# Mutating a minibinder against the tRNA lysidine synthetase TilS

The binder covers a surface of TilS made of helices, strands and the loops that join them, with aromatic, aliphatic and charged side chains lying close together. The target is tRNA lysidine(34) synthetase TilS from Enterobacteriaceae, and the sequence used may be a single domain of it. All structures and binding effects here are computed, and none is measured.

Target sequence: GLAALNAPMPSRATLQRIWDEVAQSREDAAPRLKCGDYEARRYQGRLWWVRARQGQRQTVLAWPDPHVALPLPESLGCLRFGESGDTMRPPRPGETISVRFSAPGMLYIVGRDRGRTLKKLWQELQVPPWQREITPILFYDEQPICAPGLFITREGQAQNEPGWRLAWHKEHNDD

Starting binder: EISFSFPDAEFDLKKDPAEFFLASFFIALDSFIRALKKSSSSKEEKEKALKKFFESFLDSYDFFLELIKKSQ

Predicted complex (target, then binder):
């Protein structure tokens, strides 16, 4: 019977909840309604369907061989150094490469005069809250270098050297 | 393994009510298909569940259109 197929069914009750709890809630409510593998959210006056993912704030991924793509958790795709993406300095001899989903302290990024916290930077770049803990940040040793497509730190800026290009190949189809 | 995902998408309910509903349908359908693939239920039970899924979808669509109409 239907019990053997433990899957969400479309229902009037679910649609009423989306309407009441997400679409019609106050702007400061930060609404979140899980529907199967997705969540209904609202940000800056618009509704979103977003893939439900566990935040990765504590995750550190070693990247020992930059010639090989680094798979990301939670179906976030992979990172690849290659012929496309943001340009940054290569790692120096002895620096190790890792990927994290947070960065402490003050960040100094290319194109801005003053330092700011990652929280403030996400707000300035209009990154929705649900994306912040799943956005990969490249590190050399303990230094944040790049969040692909979003920012490059001054520490990561290529100077008079050939740069490396980093791309985030997300698991999704273009619209 | 066959993998299917619906990309993150944003909607304006004043302009895109049908698109928002349609996105919700594909999300539910994706979850339902995954459950069918994992189920050991008989072919007959799976066919019955599929019919019920679509009946619920059509009922929910009519309800959703009325909900939006009343709010305008």
């Amino acid at each position: 019977g239907l019990a053997a197929l433990n899957a969400p069914m479309p229902s009037r009750a679910t649609l009423q909840r989306i309407w009441d709890e997400v679409a019609q809630s106050r702007e400061d409510a930060a609404p979140r309604l899980k529907c199967g593998d997705y969540e209904a959210r609202r940000y800056q006056g618009r509704l979103w369907w977003v893939r439900a993912r566990q935040g990765q704030r504590q995750t550190v991924l070693a990247w020992p061989d930059p010639h090989v793509a680094l798979p990301l958790p939670e179906s976030l795709g992979c990172l690849r150094f290659g012929e496309s993406g943001d340009t940054m300095r290569p790692p120096r001899p002895g620096e190790t490469i890792s990927v994290r989903f947070s960065a402490p302290g003050m960040l100094y990024i290319v194109g801005r005069d003053r330092g700011r916290t990652l929280k403030k930077l996400w707000q300035e770049l209009q990154v929705p809250p649900w994306q912040r803990e799943i956005t990969p940040i490249l590190f050399y040793d303990e230094q944040p270098i790049c969040a692909p497509g979003l920012f490059i730190t001054r520490e990561g800026q290529a100077q008079n050297e050939p740069g490396w290009r980093l791309a985030w190949h997300k698991e999704h189809n273009d619209d | 393994e066959i993998s299917f995902s619906f990309p993150d998408a944003e909607f304006d309910l004043k302009k895109d009510p049908a698109e928002f509903f349609l996105a919700s349908f594909f999300i539910a359908l994706d979850s339902f298909i995954r459950a069918l693939k994992k189920s050991s239920s008989s072919k007959e039970e799976k066919e019955k569940a599929l019919k019920k899924f679509f009946e619920s979808f059509l009922d929910s669509y009519d309800f959703f259109l009325e909900l939006i109409k009343k709010s305008q």

The binder has 72 residues, and the model cannot place it on the target with confidence at the outset. Each mutant is made from, and compared with, the best design so far, called the parent sequence. Mutations always refer to the binder.

## 1. A9M and K52E

With A9M in the strand and K52E in helix 2, the binder is more likely to bind, by the model. A defined pose appears, in which the backbone of binder M9 hydrogen-bonds to that of target W49, while binder E52 has no lasting contact. Methionine may suit a strand better than alanine, although the two mutations cannot be separated. Both enter the parent sequence.

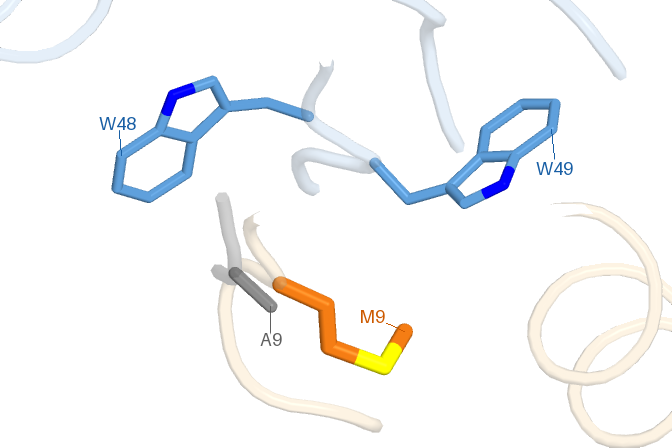
A9M beside target W48 and W49, with the old side chain gray, the new one orange and target residues blue. Only one of the repeated predictions is pictured each time, with dashes for its possible hydrogen bonds; the text counts only contacts that most of the models share.

## 2. I27Y and L67R

The predicted effect of I27Y in helix 1 and L67R in helix 2 is negative, and the pose becomes uncertain. In the parent sequence, I27 lies against target Y38 and W49, and L67 against target Q16 and W19. A larger ring or a new charge could disturb these aromatic contacts. Neither mutation is kept.

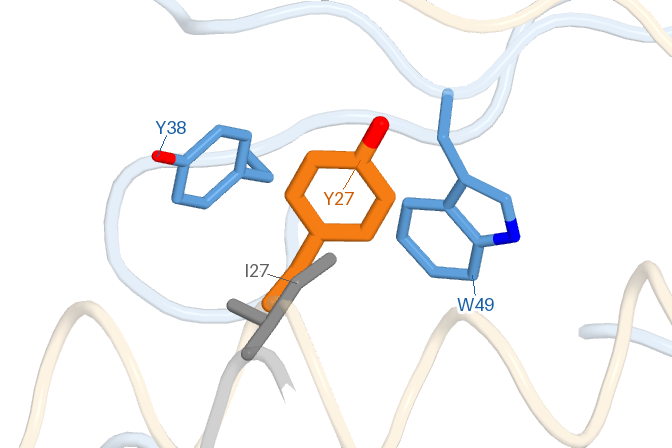
I27Y with target Y38 and W49.

## 3. F20H

F20H, in helix 1, makes the modelled interaction much weaker, leaving no reliable placement. Binder F20 nestles among target I18, L47 and W49, and its backbone hydrogen-bonds to W49. Histidine is smaller and more polar, so it probably fills this hydrophobic hollow poorly. F20 stays.

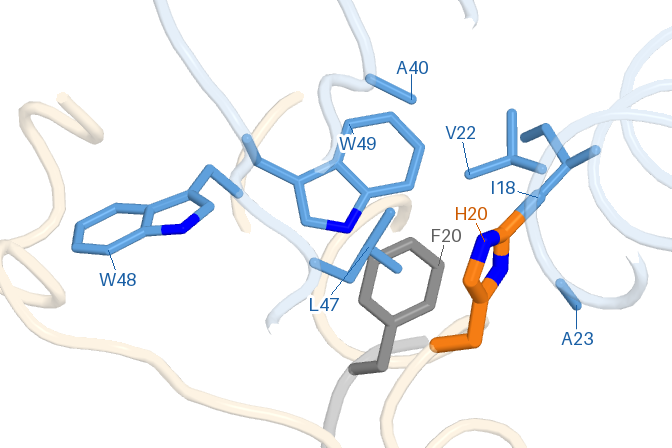
F20H among target residues including I18, L47 and W49.

## 4. F53D and L67W

Combining F53D and L67W in helix 2 leaves the binder far less likely to bind, by the model, and its position is unresolved. Binder F53 rests on target M9, a nonpolar neighbor ill suited to aspartate. Tryptophan may also be too large for the place L67 occupies by target Q16 and W19. Either could be responsible, and both are dropped.

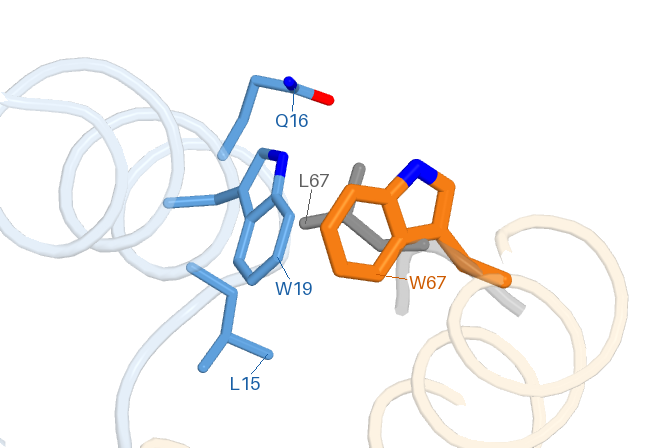
L67W laid onto the earlier pose, with target L15, Q16 and W19.

## 5. D8F

The loop mutation D8F has a negative predicted effect. Binder D8 sits against target W48 and V50 and hydrogen-bonds to the backbone of target R51, whereas the mutant has no dependable pose. A phenyl ring offers no polar group, which suggests that hydrophobic neighbors alone do not make this a hydrophobic position. D8 is retained.

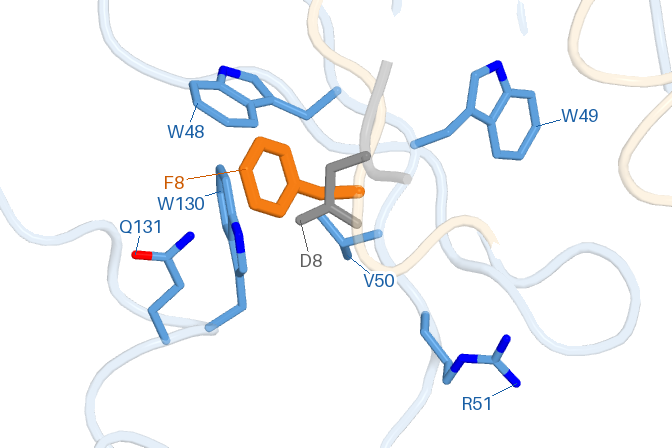
D8F near target W48, V50, R51, W130 and Q131.

## 6. F4L, F11M and A35L

The modelled interaction gets much weaker with F4L in a loop, F11M in the strand and A35L in helix 1. Binder F4 only grazes target N173, and A35 touches target L5. Binder F11 pairs its backbone with target L47 and leans on target W49. Losing that ring is a plausible reason why the model can no longer place the binder, but crowding at position 35 is possible too. All three are discarded.

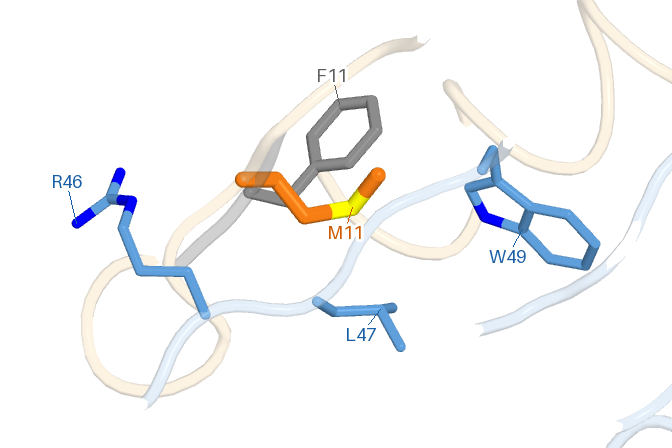
F11M with target R46, L47 and W49.

## 7. D12M and S39N

Two loop mutations, D12M and S39N, give a strongly negative predicted effect and an uncertain pose. Binder D12 forms a salt bridge with target R46, which methionine cannot do, and aspartate may also help shape the loop. Binder S39 merely brushes target L2. The share of each mutation is unknown, and the parent sequence stands.

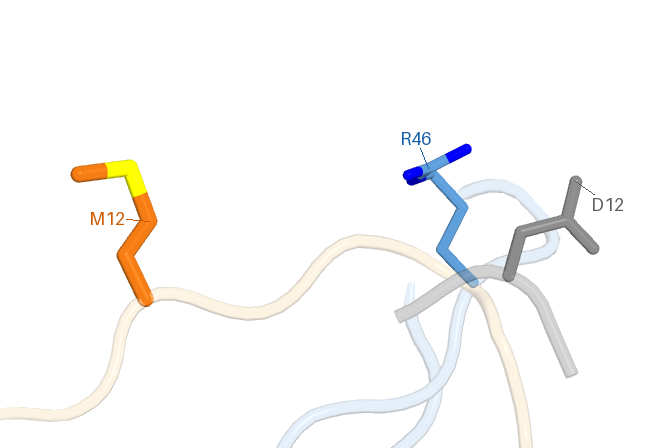
D12M laid onto the earlier pose, beside target R46.

## 8. S24F

S24F, in helix 1, makes the modelled interaction stronger. The serine touches only target W49, while phenylalanine also reaches target P10, T14, L15, I18 and C35. The ring appears to fill a largely nonpolar pocket between the target's helix and strands. In helix 2, binder S56 gains a hydrogen bond to the backbone of target P10, and D59 meets target R12. This mutant becomes the parent sequence.

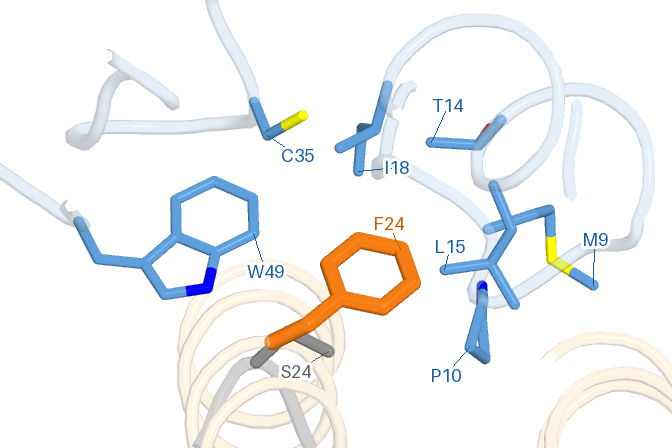
S24F among target P10, T14, L15, I18, C35 and W49.

## 9. A23F

With A23F in helix 1, binding is much less likely, by the model. Binder A23 makes only glancing contact with target W49, and the mutant cannot be placed with confidence. There is probably too little room for a ring here, even though one fits next door. The mutation is dropped.

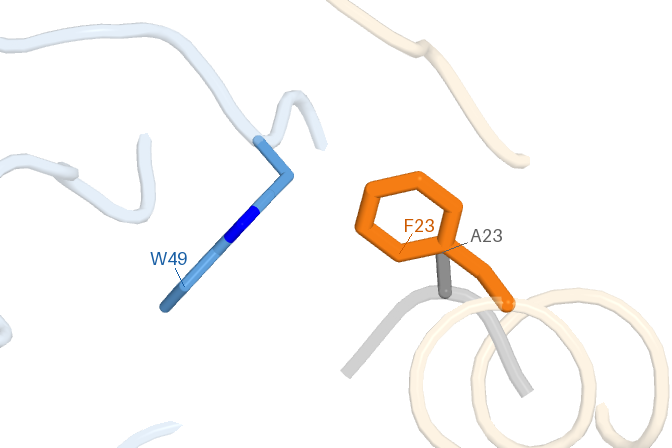
A23F beside target W49.

## 10. L13T

The predicted effect of L13T, in a loop, is negative. Leucine touches target W19 and L47, while threonine reaches only L47. Binder P17 and F64 pick up W19, but binder F24 slips away from target T14 and L15, and binder M9 loses its packing against target W49. The shorter, more polar side chain seems to let the interface shift unfavorably. L13 stays.

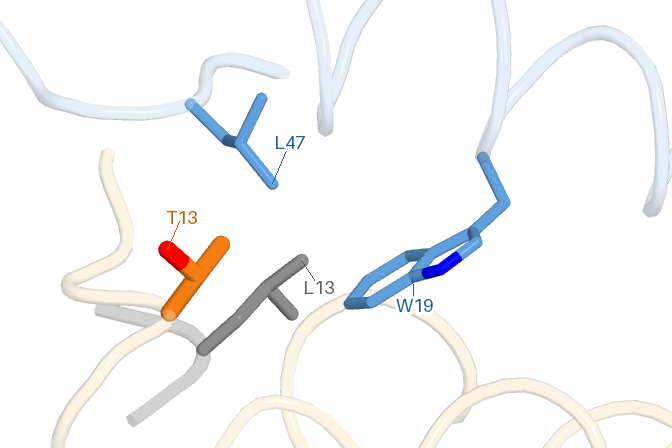
L13T with target W19 and L47.

## 11. D16E and K37E

D16E in a loop and K37E in helix 1 make the modelled interaction much weaker. Neither original residue has a persistent target contact; E16 just skims target R46, and E37 stays clear. Elsewhere, binder F24 loses target T14, and binder S31 loses target P8. These modest shifts do not readily explain so large a change. The pair is set aside.

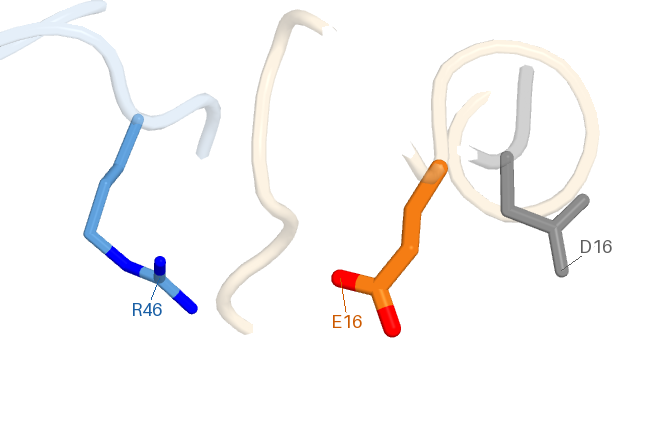
D16E near target R46.

## 12. F11S and F53H

The binder is far less likely to bind, by the model, with F11S in the strand and F53H in helix 2. Binder F11 covers target W49, and F53 covers target M9 and P10. With smaller, more polar residues in both places, no trustworthy pose remains. Lost hydrophobic packing is the likely cause, at one site or both. The phenylalanines stay.

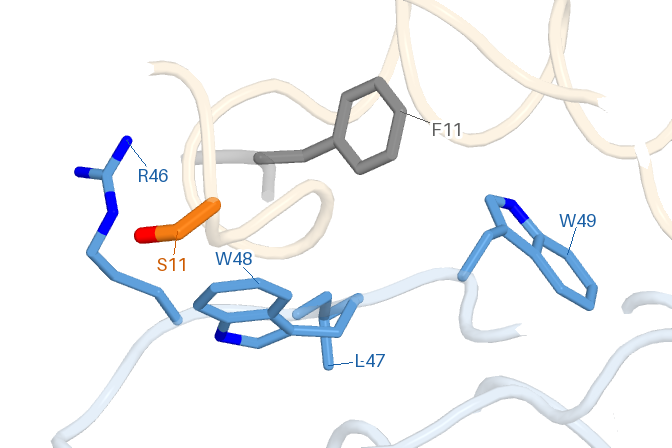
F11S laid onto the earlier pose, with target R46, L47, W48 and W49.

## 13. E10G, D16E and A23T

Together, E10G in the strand, D16E in a loop and A23T in helix 1 have a positive predicted effect. Binder E10 packs against target R46 and W48 and forms a salt bridge with R46; G10 instead hydrogen-bonds to R46 through its backbone. Binder E16 now supplies the salt bridge, and D12 loses its own. Binder T23 settles against target W49, which alanine hardly reaches, and binder D8 gains a hydrogen bond to target W130.

D16E also appears in mutant 11, so its value may depend on its companions. No single mutation can be credited, and all three join the parent sequence.

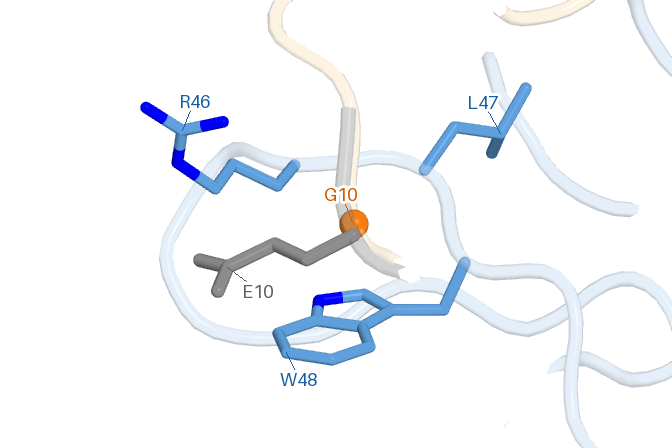
E10G with target R46, L47 and W48.

## 14. D12Y and S31A

D12Y in a loop and S31A in helix 1 weaken the modelled interaction sharply, and the pose becomes doubtful. Binder D12 now scarcely meets target R46, and S31 lies against target P8. These contacts explain little. As with D12M, a bulky replacement might upset the loop, but neither is tested alone. Both mutations are dropped.

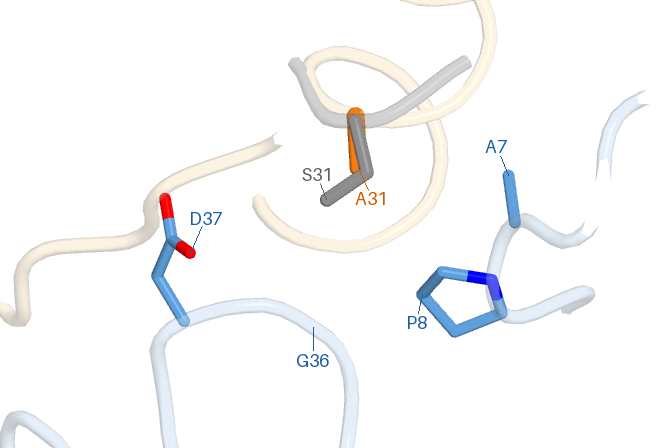
S31A laid onto the earlier pose, with target A7, P8, G36 and D37.

## 15. E16S and F63W

For E16S in a loop with F63W in helix 2, the predicted effect is about neutral. Serine gives up the salt bridge to target R46. Tryptophan keeps target R12 but trades L15 for Q16, while binder S56 and S60 gain contact with target P10 and R12, respectively. Either the salt bridge matters little or the new packing offsets its loss. The parent sequence is unchanged.

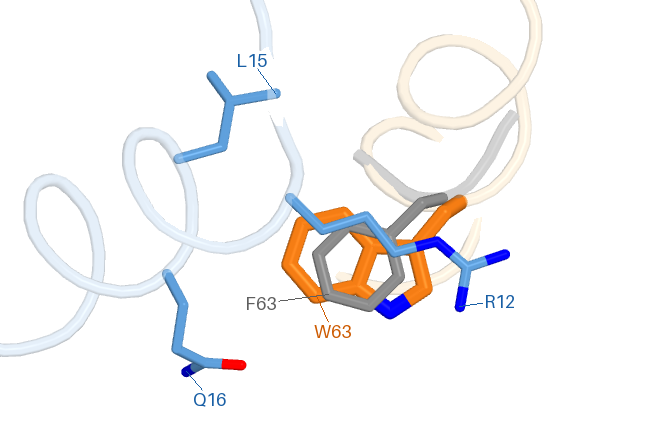
F63W with target R12, L15 and Q16.

## 16. F6L and F63L

F6L in a loop and F63L in helix 2 make the binder more likely to bind, by the model. Binder L6 preserves both the packing and the backbone hydrogen bond with target Y38. Binder L63 keeps target R12 and L15 and adds Q16. Binder F21, F24 and F25 gain target W19, I18 and P10, respectively.

Binder D8 and S56 lose their hydrogen bonds to the target backbone, and L13 loses target W19. The smaller leucines may let the helices seat better, though their separate effects are unknown. Both are carried forward.

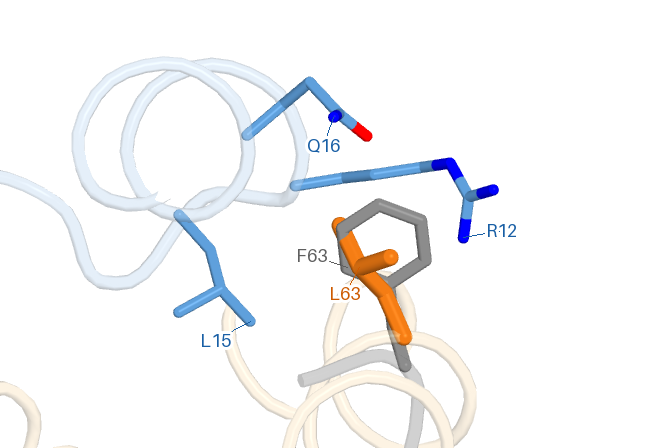
F63L with target R12, L15 and Q16.

## 17. S5N

The modelled interaction is essentially unchanged by S5N, in a loop. Serine lightly touches target Y38 and R51, and asparagine hydrogen-bonds to R51. Such a bond may do little more than replace one with water. S5 is kept.

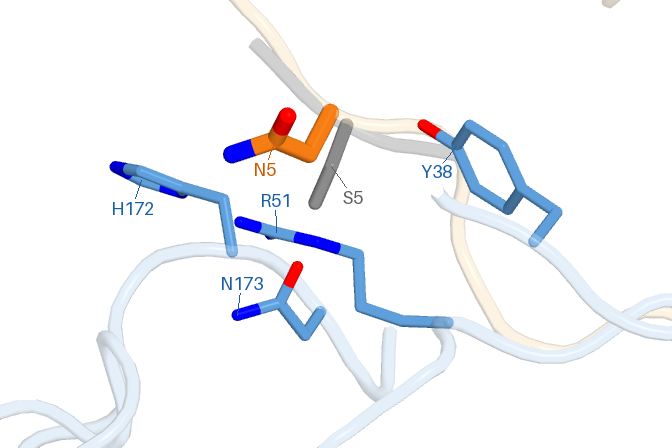
S5N near target Y38, R51, H172 and N173.

## 18. F53V

F53V, in helix 2, has a strongly negative predicted effect. Valine still touches target M9 but no longer reaches P10. Binder F20 loses target I18, and F24 loses target T14 and L15. New contacts, including binder F20 with target L33 and A28 with target M9, evidently do not compensate. The large ring probably helps hold both helices in position, consistent with the mutants carrying F53D and F53H. F53 stays.

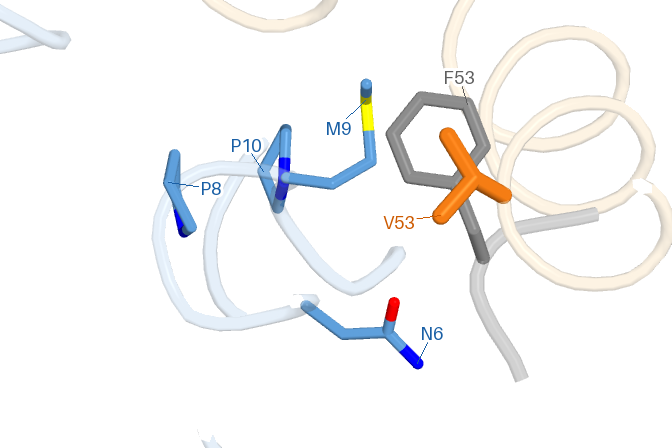
F53V with target N6, P8, M9 and P10.

## The best design

Mutant 16 is the best overall, carrying F6L, A9M, E10G, D16E, A23T, S24F, K52E and F63L. Its pose is confident, and by the model it is far more likely to bind than the starting sequence.

Final binder: EISFSLPDMGFDLKKEPAEFFLTFFFIALDSFIRALKKSSSSKEEKEKALKEFFESFLDSYDLFLELIKKSQ

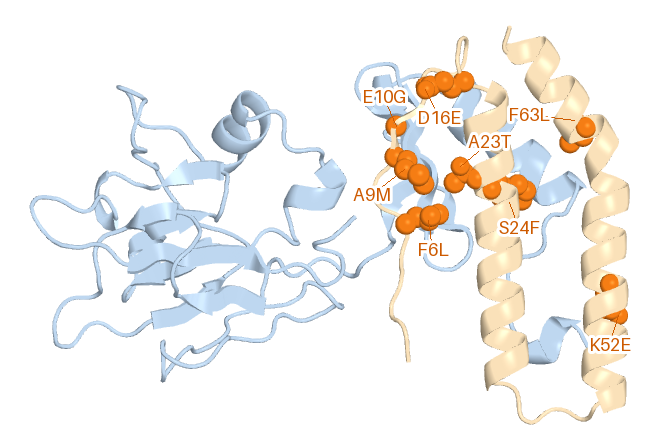
The final complex, with the target pale blue, the binder pale orange and side chains that differ from the start as orange spheres.

## What this target wants

The predictions favor a binder strand whose backbone pairs with target L47 and W49 through positions 11 and 9, backed by hydrophobic helices. Single mutations support phenylalanine at binder positions 20 and 24, in the pocket around target I18 and W49, and at 53, over target M9 and P10. They also support leucine at 13, against target L47, and aspartate at 8, which finally hydrogen-bonds to target W130 and Q131.

Combined mutations give less certain support for a ring at binder position 11, a small residue such as threonine at 23, and aliphatic side chains at 6 and 27 by target Y38 and at 63 and 67 along the target helix bearing L15. Binder E16 pairs with target R46, but that salt bridge appears replaceable.

The predictions disfavor shrinking the central phenylalanines or making them polar, and putting a ring at binder position 8 or 23. Bulky replacements for binder D12 also warrant caution.